A phenylalanine on a helix of cellular retinoic acid-binding protein 1, from Euteleosteomorpha, is the landmark of the site addressed by this 84-residue helical minibinder. Every effect on binding described here, like every structure, is computed rather than measured.

Target sequence: MICKMEKKCADFSGKWKMKSSENFEELLKALGVNVFLRKIAVTAASSPAVEISQQDETLSIKTSTSVRTTNVSFTVGQSFNEATVDGRPCTSFPKWETDQKISCEQTLQKGDGPKTSWTRELTNDGELILTMTAGDVVCTRVYERE

Starting binder: GKIDYERIKEAFREEAEEIVEEELPEEYFEEIMEEAREILEAMRKGEALSYQQRYIVGELTAEELETLIENFHEIFEEVYRRRQ

Backbone model:
């Protein structure tokens, strides 16, 4: 109880602006997205806005692009439903990998596809690092607080 | 949100130039566009899209998607003709 109340887990709260993105189109290609749709998605996701509200180990994450807004809420350590980066319904299993990093494995609710996962990490410099994995491909996005 | 057509058209041009530079057949471009046209028809008929299709298309209207399809086609034709 005392350690949990005083746990030094990261506080991801804030408004975040994407600073860099690596391999997002490759990630979509690995998931079978055709090139026409990939060009639209990559361009639309070039300036995503992310707002995170966190209380204790419960996070609410709102991601907005020119074509879509998503909202997810979860408590670390408890499974929840969301969609993979390419929109397929999945069950997500978030856990603390370190006191600064949440890792999340995903299981598709229906059908087959490459294994997906994500991580969110708060660096000592105050940046948010999102990784998204599909099979062997890892997309890395870095955000800074607004 | 607002669609940034100019930035998407820049991405379309880069792809069109890559297709032509690699000497891919014109049928390759038509295969890319076949899925896009199927999505447009499904949206207009009110038919279900796959989870991936719905998610990627997002809040695009059928009119916006049609415009993007036309833009890519026009850009490809322009790039293809110039290379000939």
């Amino acid at each position: 109880m005392i350690c949990k109340m005083e746990k030094k887990c990261a506080d991801f709260s804030g408004k975040w602006k994407m600073k860099s993105s690596e391999n997002f189109e490759e990630l979509l290609k690995a998931l079978g997205v055709n090139v026409f749709l990939r060009k639209i998605a990559v361009t639309a996701a070039s300036s995503p806005a992310v707002e995170i509200s966190q209380q204790d180990e419960t996070l609410s994450i709102k991601t907005s692009t020119s074509v879509r807004t998503t909202n997810v809420s979860f408590t670390v350590g408890q499974s929840f439903n969301e969609a993979t980066v390419d929109g397929r319904p999945c069950t997500s299993f978030p856990k603390w990998e370190t006191d600064q990093k949440i890792s999340c494995e995903q299981t598709l609710q229906k059908g087959d596809g490459p294994k997906t996962s994500w991580t969110r990490e708060l660096t000592n410099d105050g940046e948010l690092i999102l990784t998204m994995t599909a099979g062997d491909v890892v997309c890395t996005r870095v955000y800074e607080r607004e | 949100g607002k669609i940034d057509y100019e930035r998407i058209k820049e991405a379309f041009r880069e792809e069109a130039e890559e297709i032509v530079e690699e000497e891919l057949p014109e049928e390759y471009f038509e295969e890319i566009m076949e899925e896009a046209r199927e999505i447009l028809e499904a949206m207009r008929k009110g038919e279900a899209l796959s989870y991936q299709q719905r998610y990627i298309v997002g809040e695009l209207t059928a009119e916006e998607l049609e415009t993007l399809i036309e833009n890519f086609h026009e850009i490809f034709e322009e790039v293809y003709r110039r290379r000939q």

That phenylalanine is the target's Phe36, and the starting binder surrounds it with Phe12, Ile32, Ala36, Leu65, Leu68, Ile69 and Phe72. The binder's first helix runs past target Lys39 and Thr43, while its third helix and the following loop reach target Asp86, Arg68 and Val67. Each variant is made from the best design so far, and its substitutions are carried forward only where stated.

A11E+Y55V+L68M changes the first, third and fourth helices. Ala11 rests on target Lys39, and Leu68 on target Phe36 and Ile40. Tyr55 lies against target Arg68, Val85, Asp86 and Gly87, with a backbone hydrogen bond to Arg68. The variant is a far poorer predicted binder. The binder shifts, Val55 only grazes the target, Glu11 finds no steady partner, and Met68 meets target Ile40 and Thr43. Losing the broad aromatic ring is a plausible cause, though it is not tested alone.

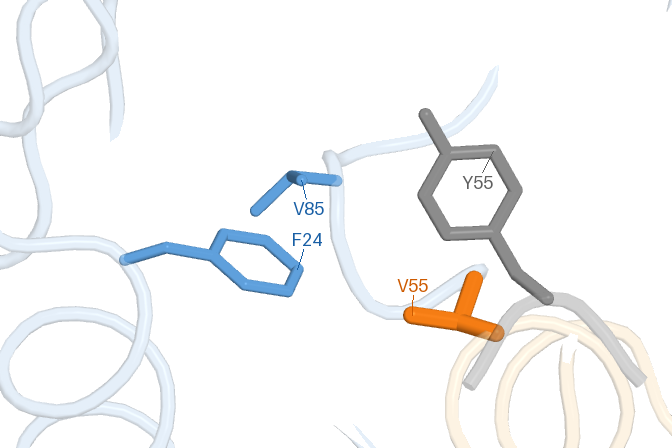
Y55V near target Phe24 and Val85, with the old binder laid onto the new pose, the old side chain gray, the new one orange and target residues blue. Each close-up shows one of several predicted models, with close polar atoms joined by dashes; some don't hold up in repeat predictions, and the text doesn't count them.

In R7H+A11E+Q52L, the alanine on target Lys39 changes along with two polar residues. Arg7 hydrogen-bonds to target Ser46, while Gln52 touches target Val33 and bonds to Asp86 and the Leu31 backbone. The predicted effect is negative. In a shifted pose, Glu11 forms a salt bridge with target Lys39 and His7 brushes Thr43. Leu52 contacts target Val33 and Asp86 but cannot replace glutamine's hydrogen bonds, which may account for the decline.

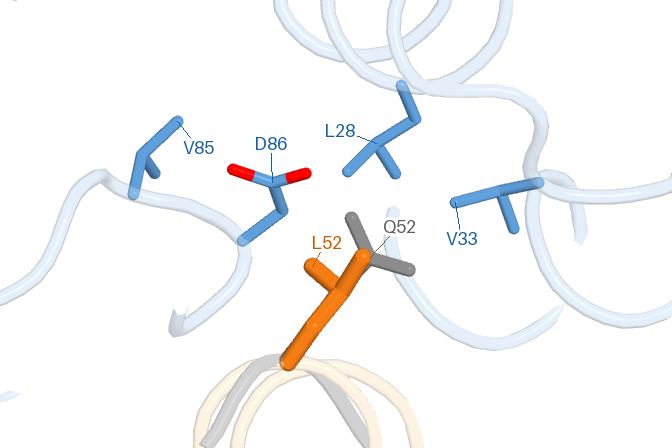
Q52L among target Leu28, Val33, Val85 and Asp86, with the old binder overlaid on the new pose.

R7G removes the first-helix side chain that bonds to target Ser46. The predicted effect is neutral. Gly7 hardly reaches target Thr43, which binder Asp4 now contacts, so the bond to the serine appears dispensable.

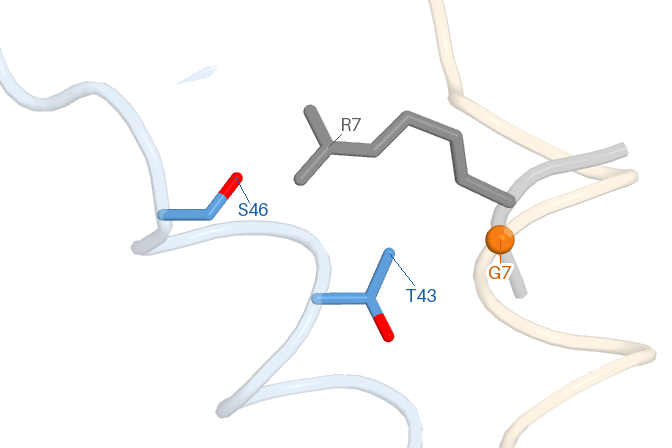
R7G beside target Thr43 and Ser46.

I3L+I32Q+A36V alters loop residue Ile3, which skims target Ser66 and Val67, and part of the second helix. There Ile32 touches target Val35 and Phe36 and bonds through its backbone to Asn34, while Ala36 sits on Phe36. The result is a poorer predicted binder. Gln32 adds hydrogen bonds to target Asn34 and the Val35 backbone, Val36 extends to target Leu37, and Leu3 stays marginal. The new bonds may not repay the cost of taking an amide out of water, or valine may crowd the site.

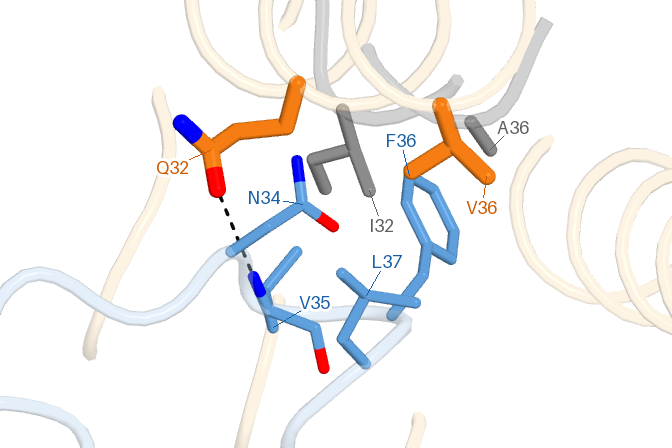
I32Q and A36V against target Asn34, Val35, Phe36 and Leu37.

R7Y+M33I+F72D replaces the arginine bonded to target Ser46, a methionine with no steady target contact, and a fourth-helix ring on target Phe36. Predicted binding is about the same. Tyr7 lies on target Thr43, Ile33 stays out of the interface, and Asp72 still touches target Phe36. Position 72 seems not to require an aromatic ring.

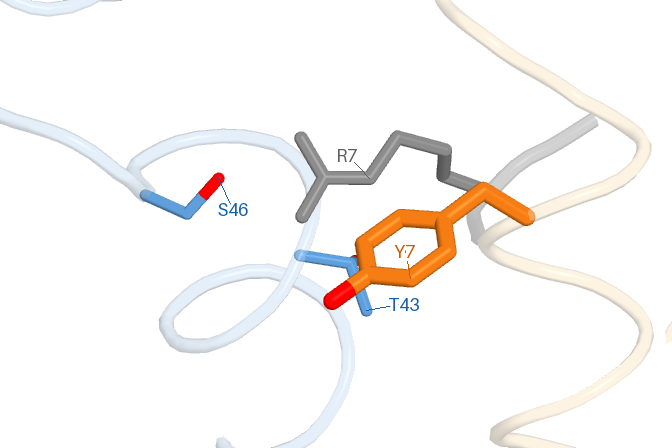
R7Y with target Thr43 and Ser46.

I8V+F12I shrinks first-helix residues Ile8, on target Thr43, and Phe12, on target Phe36 and Lys39. This has a negative predicted effect. Val8 keeps target Thr43 and adds Ala44, but Ile12 has no lasting contact. The likelier cause is that isoleucine lacks the reach of the ring.

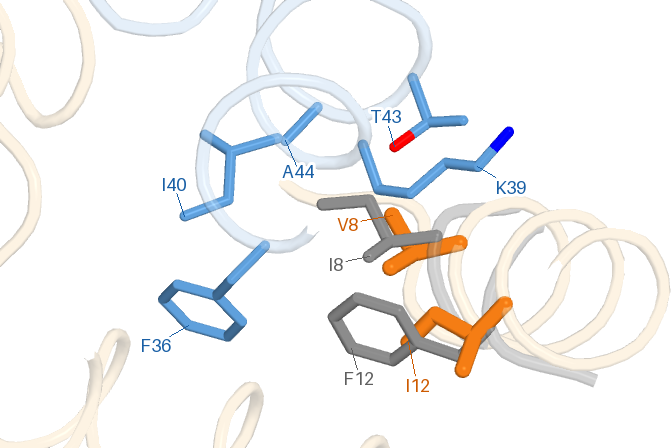
I8V and F12I facing target Phe36, Lys39, Ile40, Thr43 and Ala44.

G1L adds a side chain at the binder's N-terminus, where glycine makes a backbone-to-backbone hydrogen bond with target Ser66. The prediction is essentially unchanged. Leu1 trades that bond for packing against target Ser66 and Val67, apparently an even exchange.

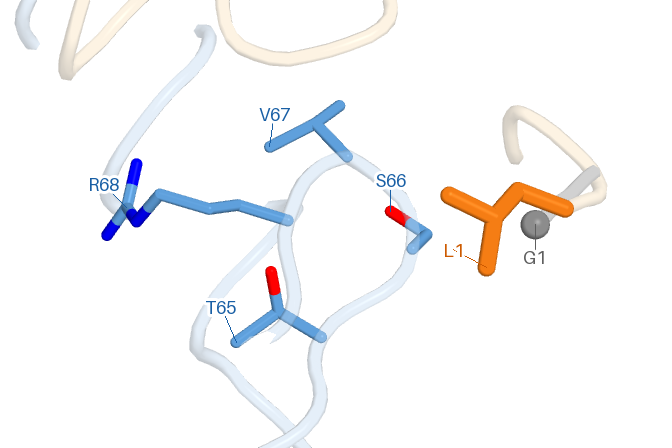
G1L next to target Thr65, Ser66, Val67 and Arg68.

Q53E puts a charge on a third-helix residue that has no steady contact with the target. The variant is a better predicted binder and becomes the best design so far. Glu53 only brushes target Leu37. Nearby, binder Gln52 settles against target Asp86 and binder Ile56 against target Ile40, while binder Ile32 leaves target Phe36. The third helix may sit more snugly, but the glutamate's own contacts do not explain the gain.

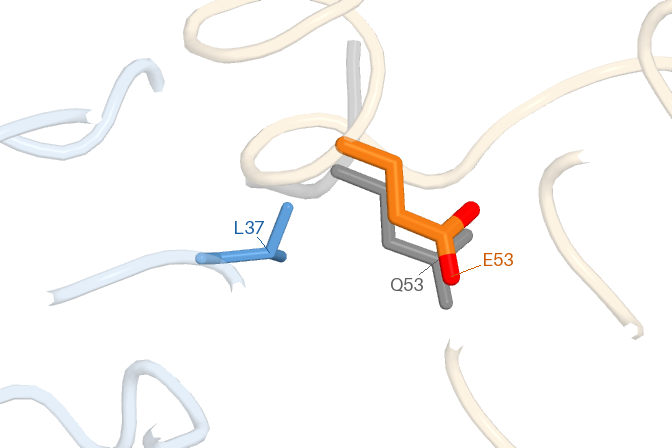
Q53E near target Leu37.

Y51D+L65V changes Tyr51, which now lies on target Arg88 and Pro89, and Leu65, on target Phe36. The predicted effect is positive, and both substitutions are carried forward with Q53E. The new residues keep the same partners, and binder Phe72 gains contact with target Val35. An aspartate may suit the positive charge of target Arg88 and Lys110, although neither substitution is tested separately.

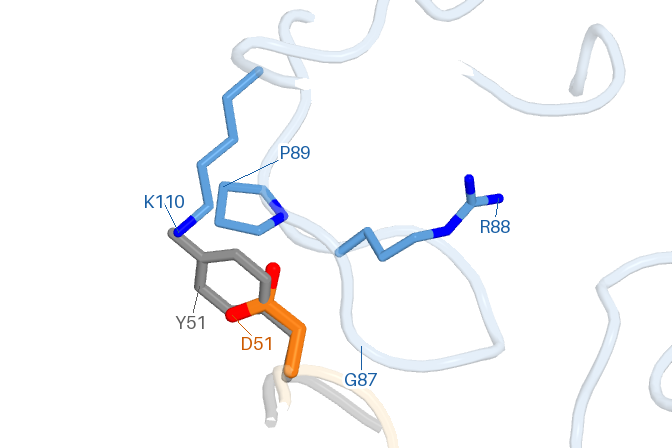
Y51D beside target Gly87, Arg88, Pro89 and Lys110.

R7L+I8V replaces the arginine bonded to target Ser46 and shortens the isoleucine on target Thr43. Together they have a neutral predicted effect. Leu7 makes only glancing contact and Val8 stays on the threonine, suggesting that a smaller hydrophobic side chain suffices at position 8.

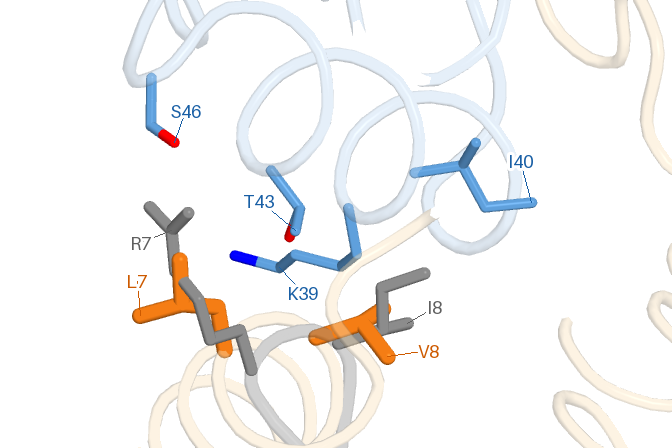
R7L and I8V along target Lys39, Ile40, Thr43 and Ser46.

In E15G+A36L+R54K, the original Glu15 rests on target Val35 and forms a salt bridge with Lys39, though it is near the like charge of target Glu25. Ala36 touches target Phe36, and Arg54 skims target Arg68 and Gly87. This is a poorer predicted binder. Gly15 and Lys54 scarcely meet the target, while Leu36 stays on Phe36 and binder Val65 loses it. Binder Glu18 takes over the salt bridge, so lost packing, a helix loosened by glycine, or crowding by leucine may matter more than charge.

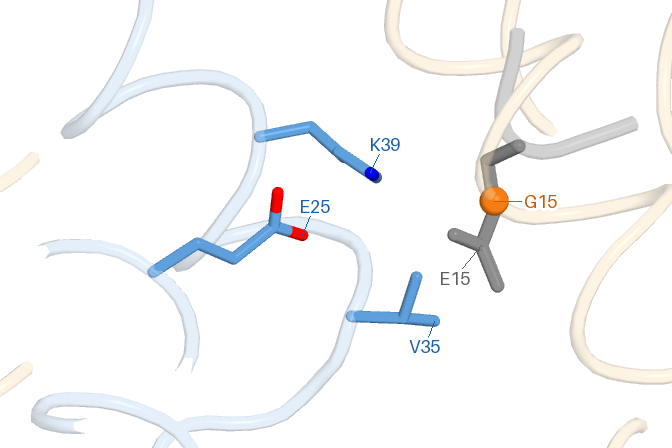
E15G with target Glu25, Val35 and Lys39.

I8K puts a long, charged side chain in place of the isoleucine on target Thr43. Its predicted effect is negative. Lys8 keeps that contact and bonds to the backbone of target Lys39, but binder Ala11 and Val57 lose packing. The charge probably sits poorly near the target's Lys39 and nonpolar Ile40.

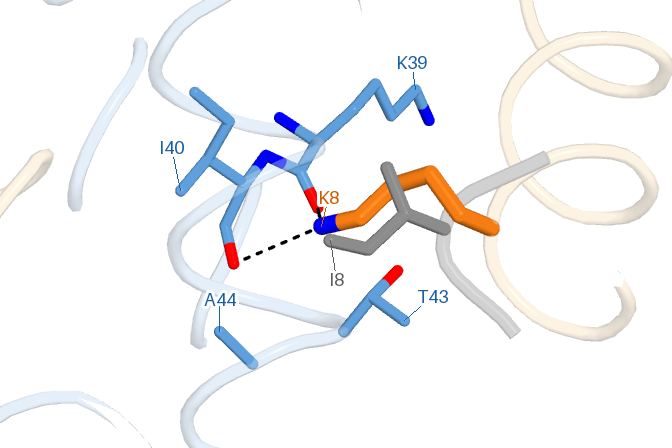
I8K among target Lys39, Ile40, Thr43 and Ala44.

I8V+R54E trims the same isoleucine on target Thr43 and reverses the charge of Arg54, at the fringe of target Arg68 and Gly87. Predicted binding holds level. Val8 retains the threonine and Glu54 remains peripheral. This further tolerance of valine points to F12I as the cause of the earlier decline with I8V+F12I.

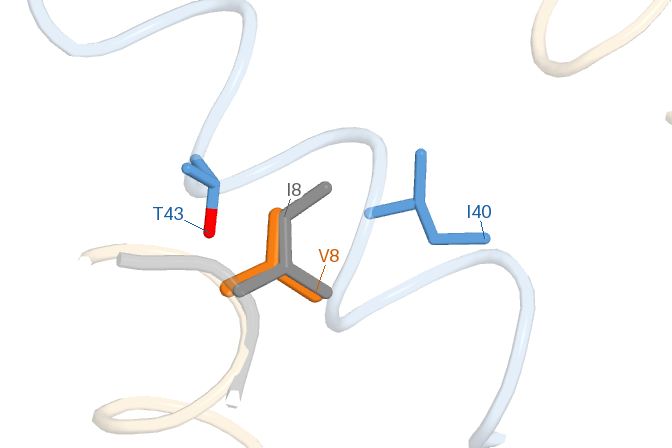
I8V beside target Ile40 and Thr43.

R54E alone changes the arginine that grazes target Arg68 and Gly87. The predicted effect is again neutral. Glu54 hydrogen-bonds to target Arg68, but through its backbone, which may be why the side chain's charge matters little.

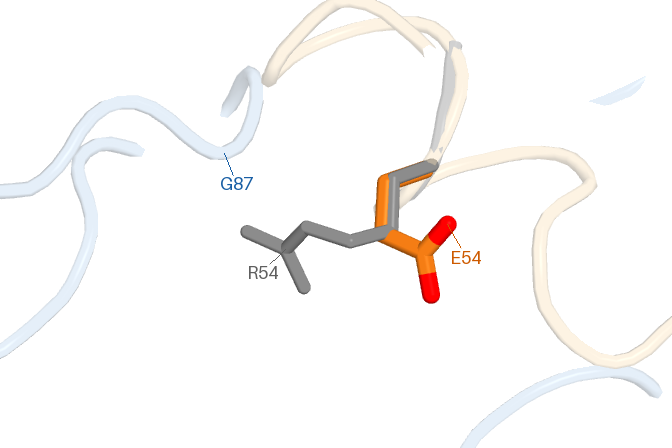
R54E near target Gly87.

I3L+R7L+E59N involves Ile3, now without steady contact, Arg7, bonded to target Ser46, and loop residue Glu59, now only loosely against target Val67 and Arg68. The variant is a better predicted binder, and all three substitutions are kept. Leu3 covers target Thr43 and Ala44, Leu7 joins it on Thr43, and binder Ile8 gains target Lys39 and Ile40. Asn59 lies against target Val67 and restores a backbone-to-backbone bond present at the start. A larger hydrophobic patch and a better-seated loop could both contribute, but I3L and R7L each appeared earlier in variants that did not improve, and no single substitution can be credited.

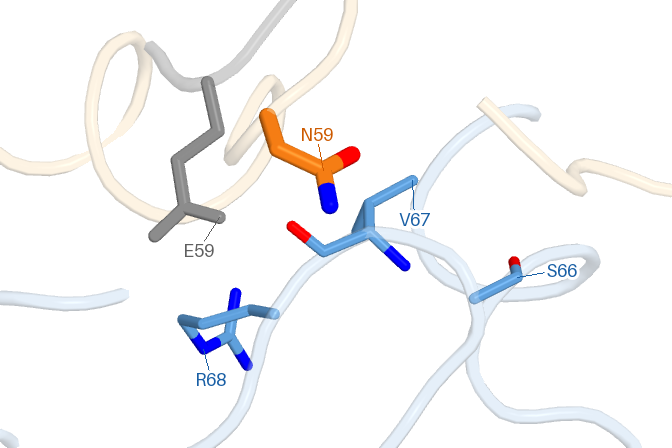
E59N alongside target Ser66, Val67 and Arg68.

Q52R replaces the glutamine that touches target Val33 and bonds to Asp86 and the Leu31 backbone. There is little predicted change. Arg52 bonds to the backbones of target Leu31 and Gly32 and forms a salt bridge with Asp86. Unlike leucine, it preserves the polar network, though repulsion from target Arg88 may cancel any gain.

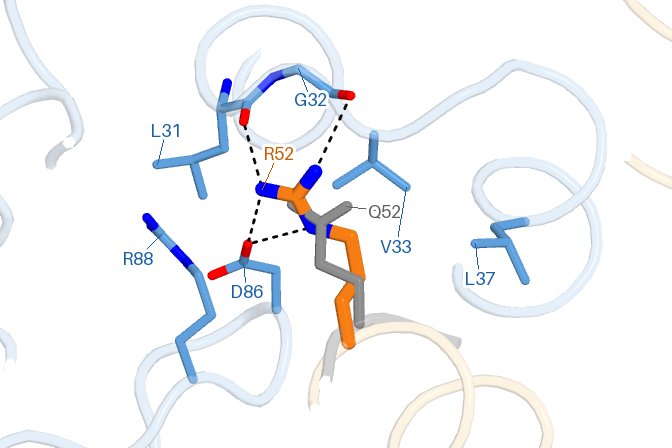
Q52R amid target Leu31, Gly32, Val33, Leu37, Asp86 and Arg88.

D51L+L68V+F72L changes Asp51, which rests on target Arg88 and Pro89 and by now forms a salt bridge with Lys110. Leu68 contacts target Phe36 and Ile40, and Phe72 lightly touches target Val35 and Phe36. The predicted effect is strongly negative. Leu51 loses the salt bridge and most of its contact, Val68 no longer reaches target Ile40, and Leu72 stays marginal. Since an earlier variant tolerated aspartate at 72, positions 51 and 68 are the likelier causes.

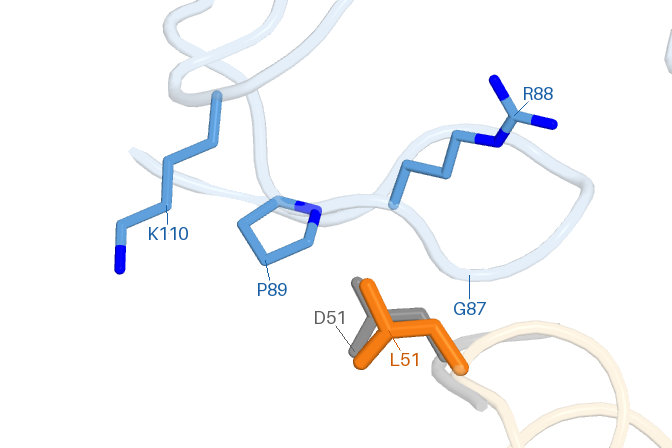
D51L with target Gly87, Arg88, Pro89 and Lys110.

The best design overall carries I3L+R7L+Y51D+Q53E+E59N+L65V. It is a far better predicted binder than the start, and its interface is modelled with confidence.

Final binder: GKLDYELIKEAFREEAEEIVEEELPEEYFEEIMEEAREILEAMRKGEALSDQERYIVGNLTAEEVETLIENFHEIFEEVYRRRQ

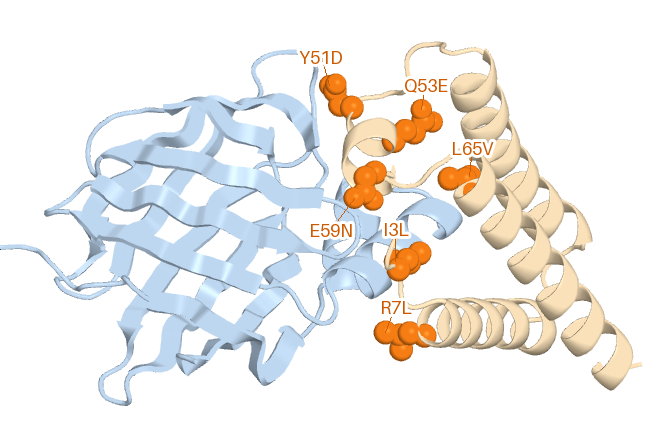
The final complex, with the target pale blue, the binder pale orange and side chains that differ from the start as orange spheres.

The predictions favor a hydrophobic face along the target helix from Phe36 to Ala44. On the binder, that means a ring at 12, leucine at 68, isoleucine or valine at 8, and leucines at 3 and 7, supported by the unchanged Ile56 and Ile69. Around target Asp86, Arg88 and Lys110 they favor a more polar binder surface: aspartate at 51, a hydrogen-bond donor such as glutamine or arginine at 52, and tyrosine at 55. They also favor glutamate at binder positions 15 and 53, and asparagine at 59 against target Val67. Only Q53E improves the prediction in isolation, so most of these preferences are inferred from combined substitutions.

The predictions argue against lysine at binder position 8 and, less directly, against shrinking 12, 15, 55 or 68, placing leucine at 51 or 52, or enlarging Ala36. Binder positions 1, 54 and 72 appear to leave more freedom.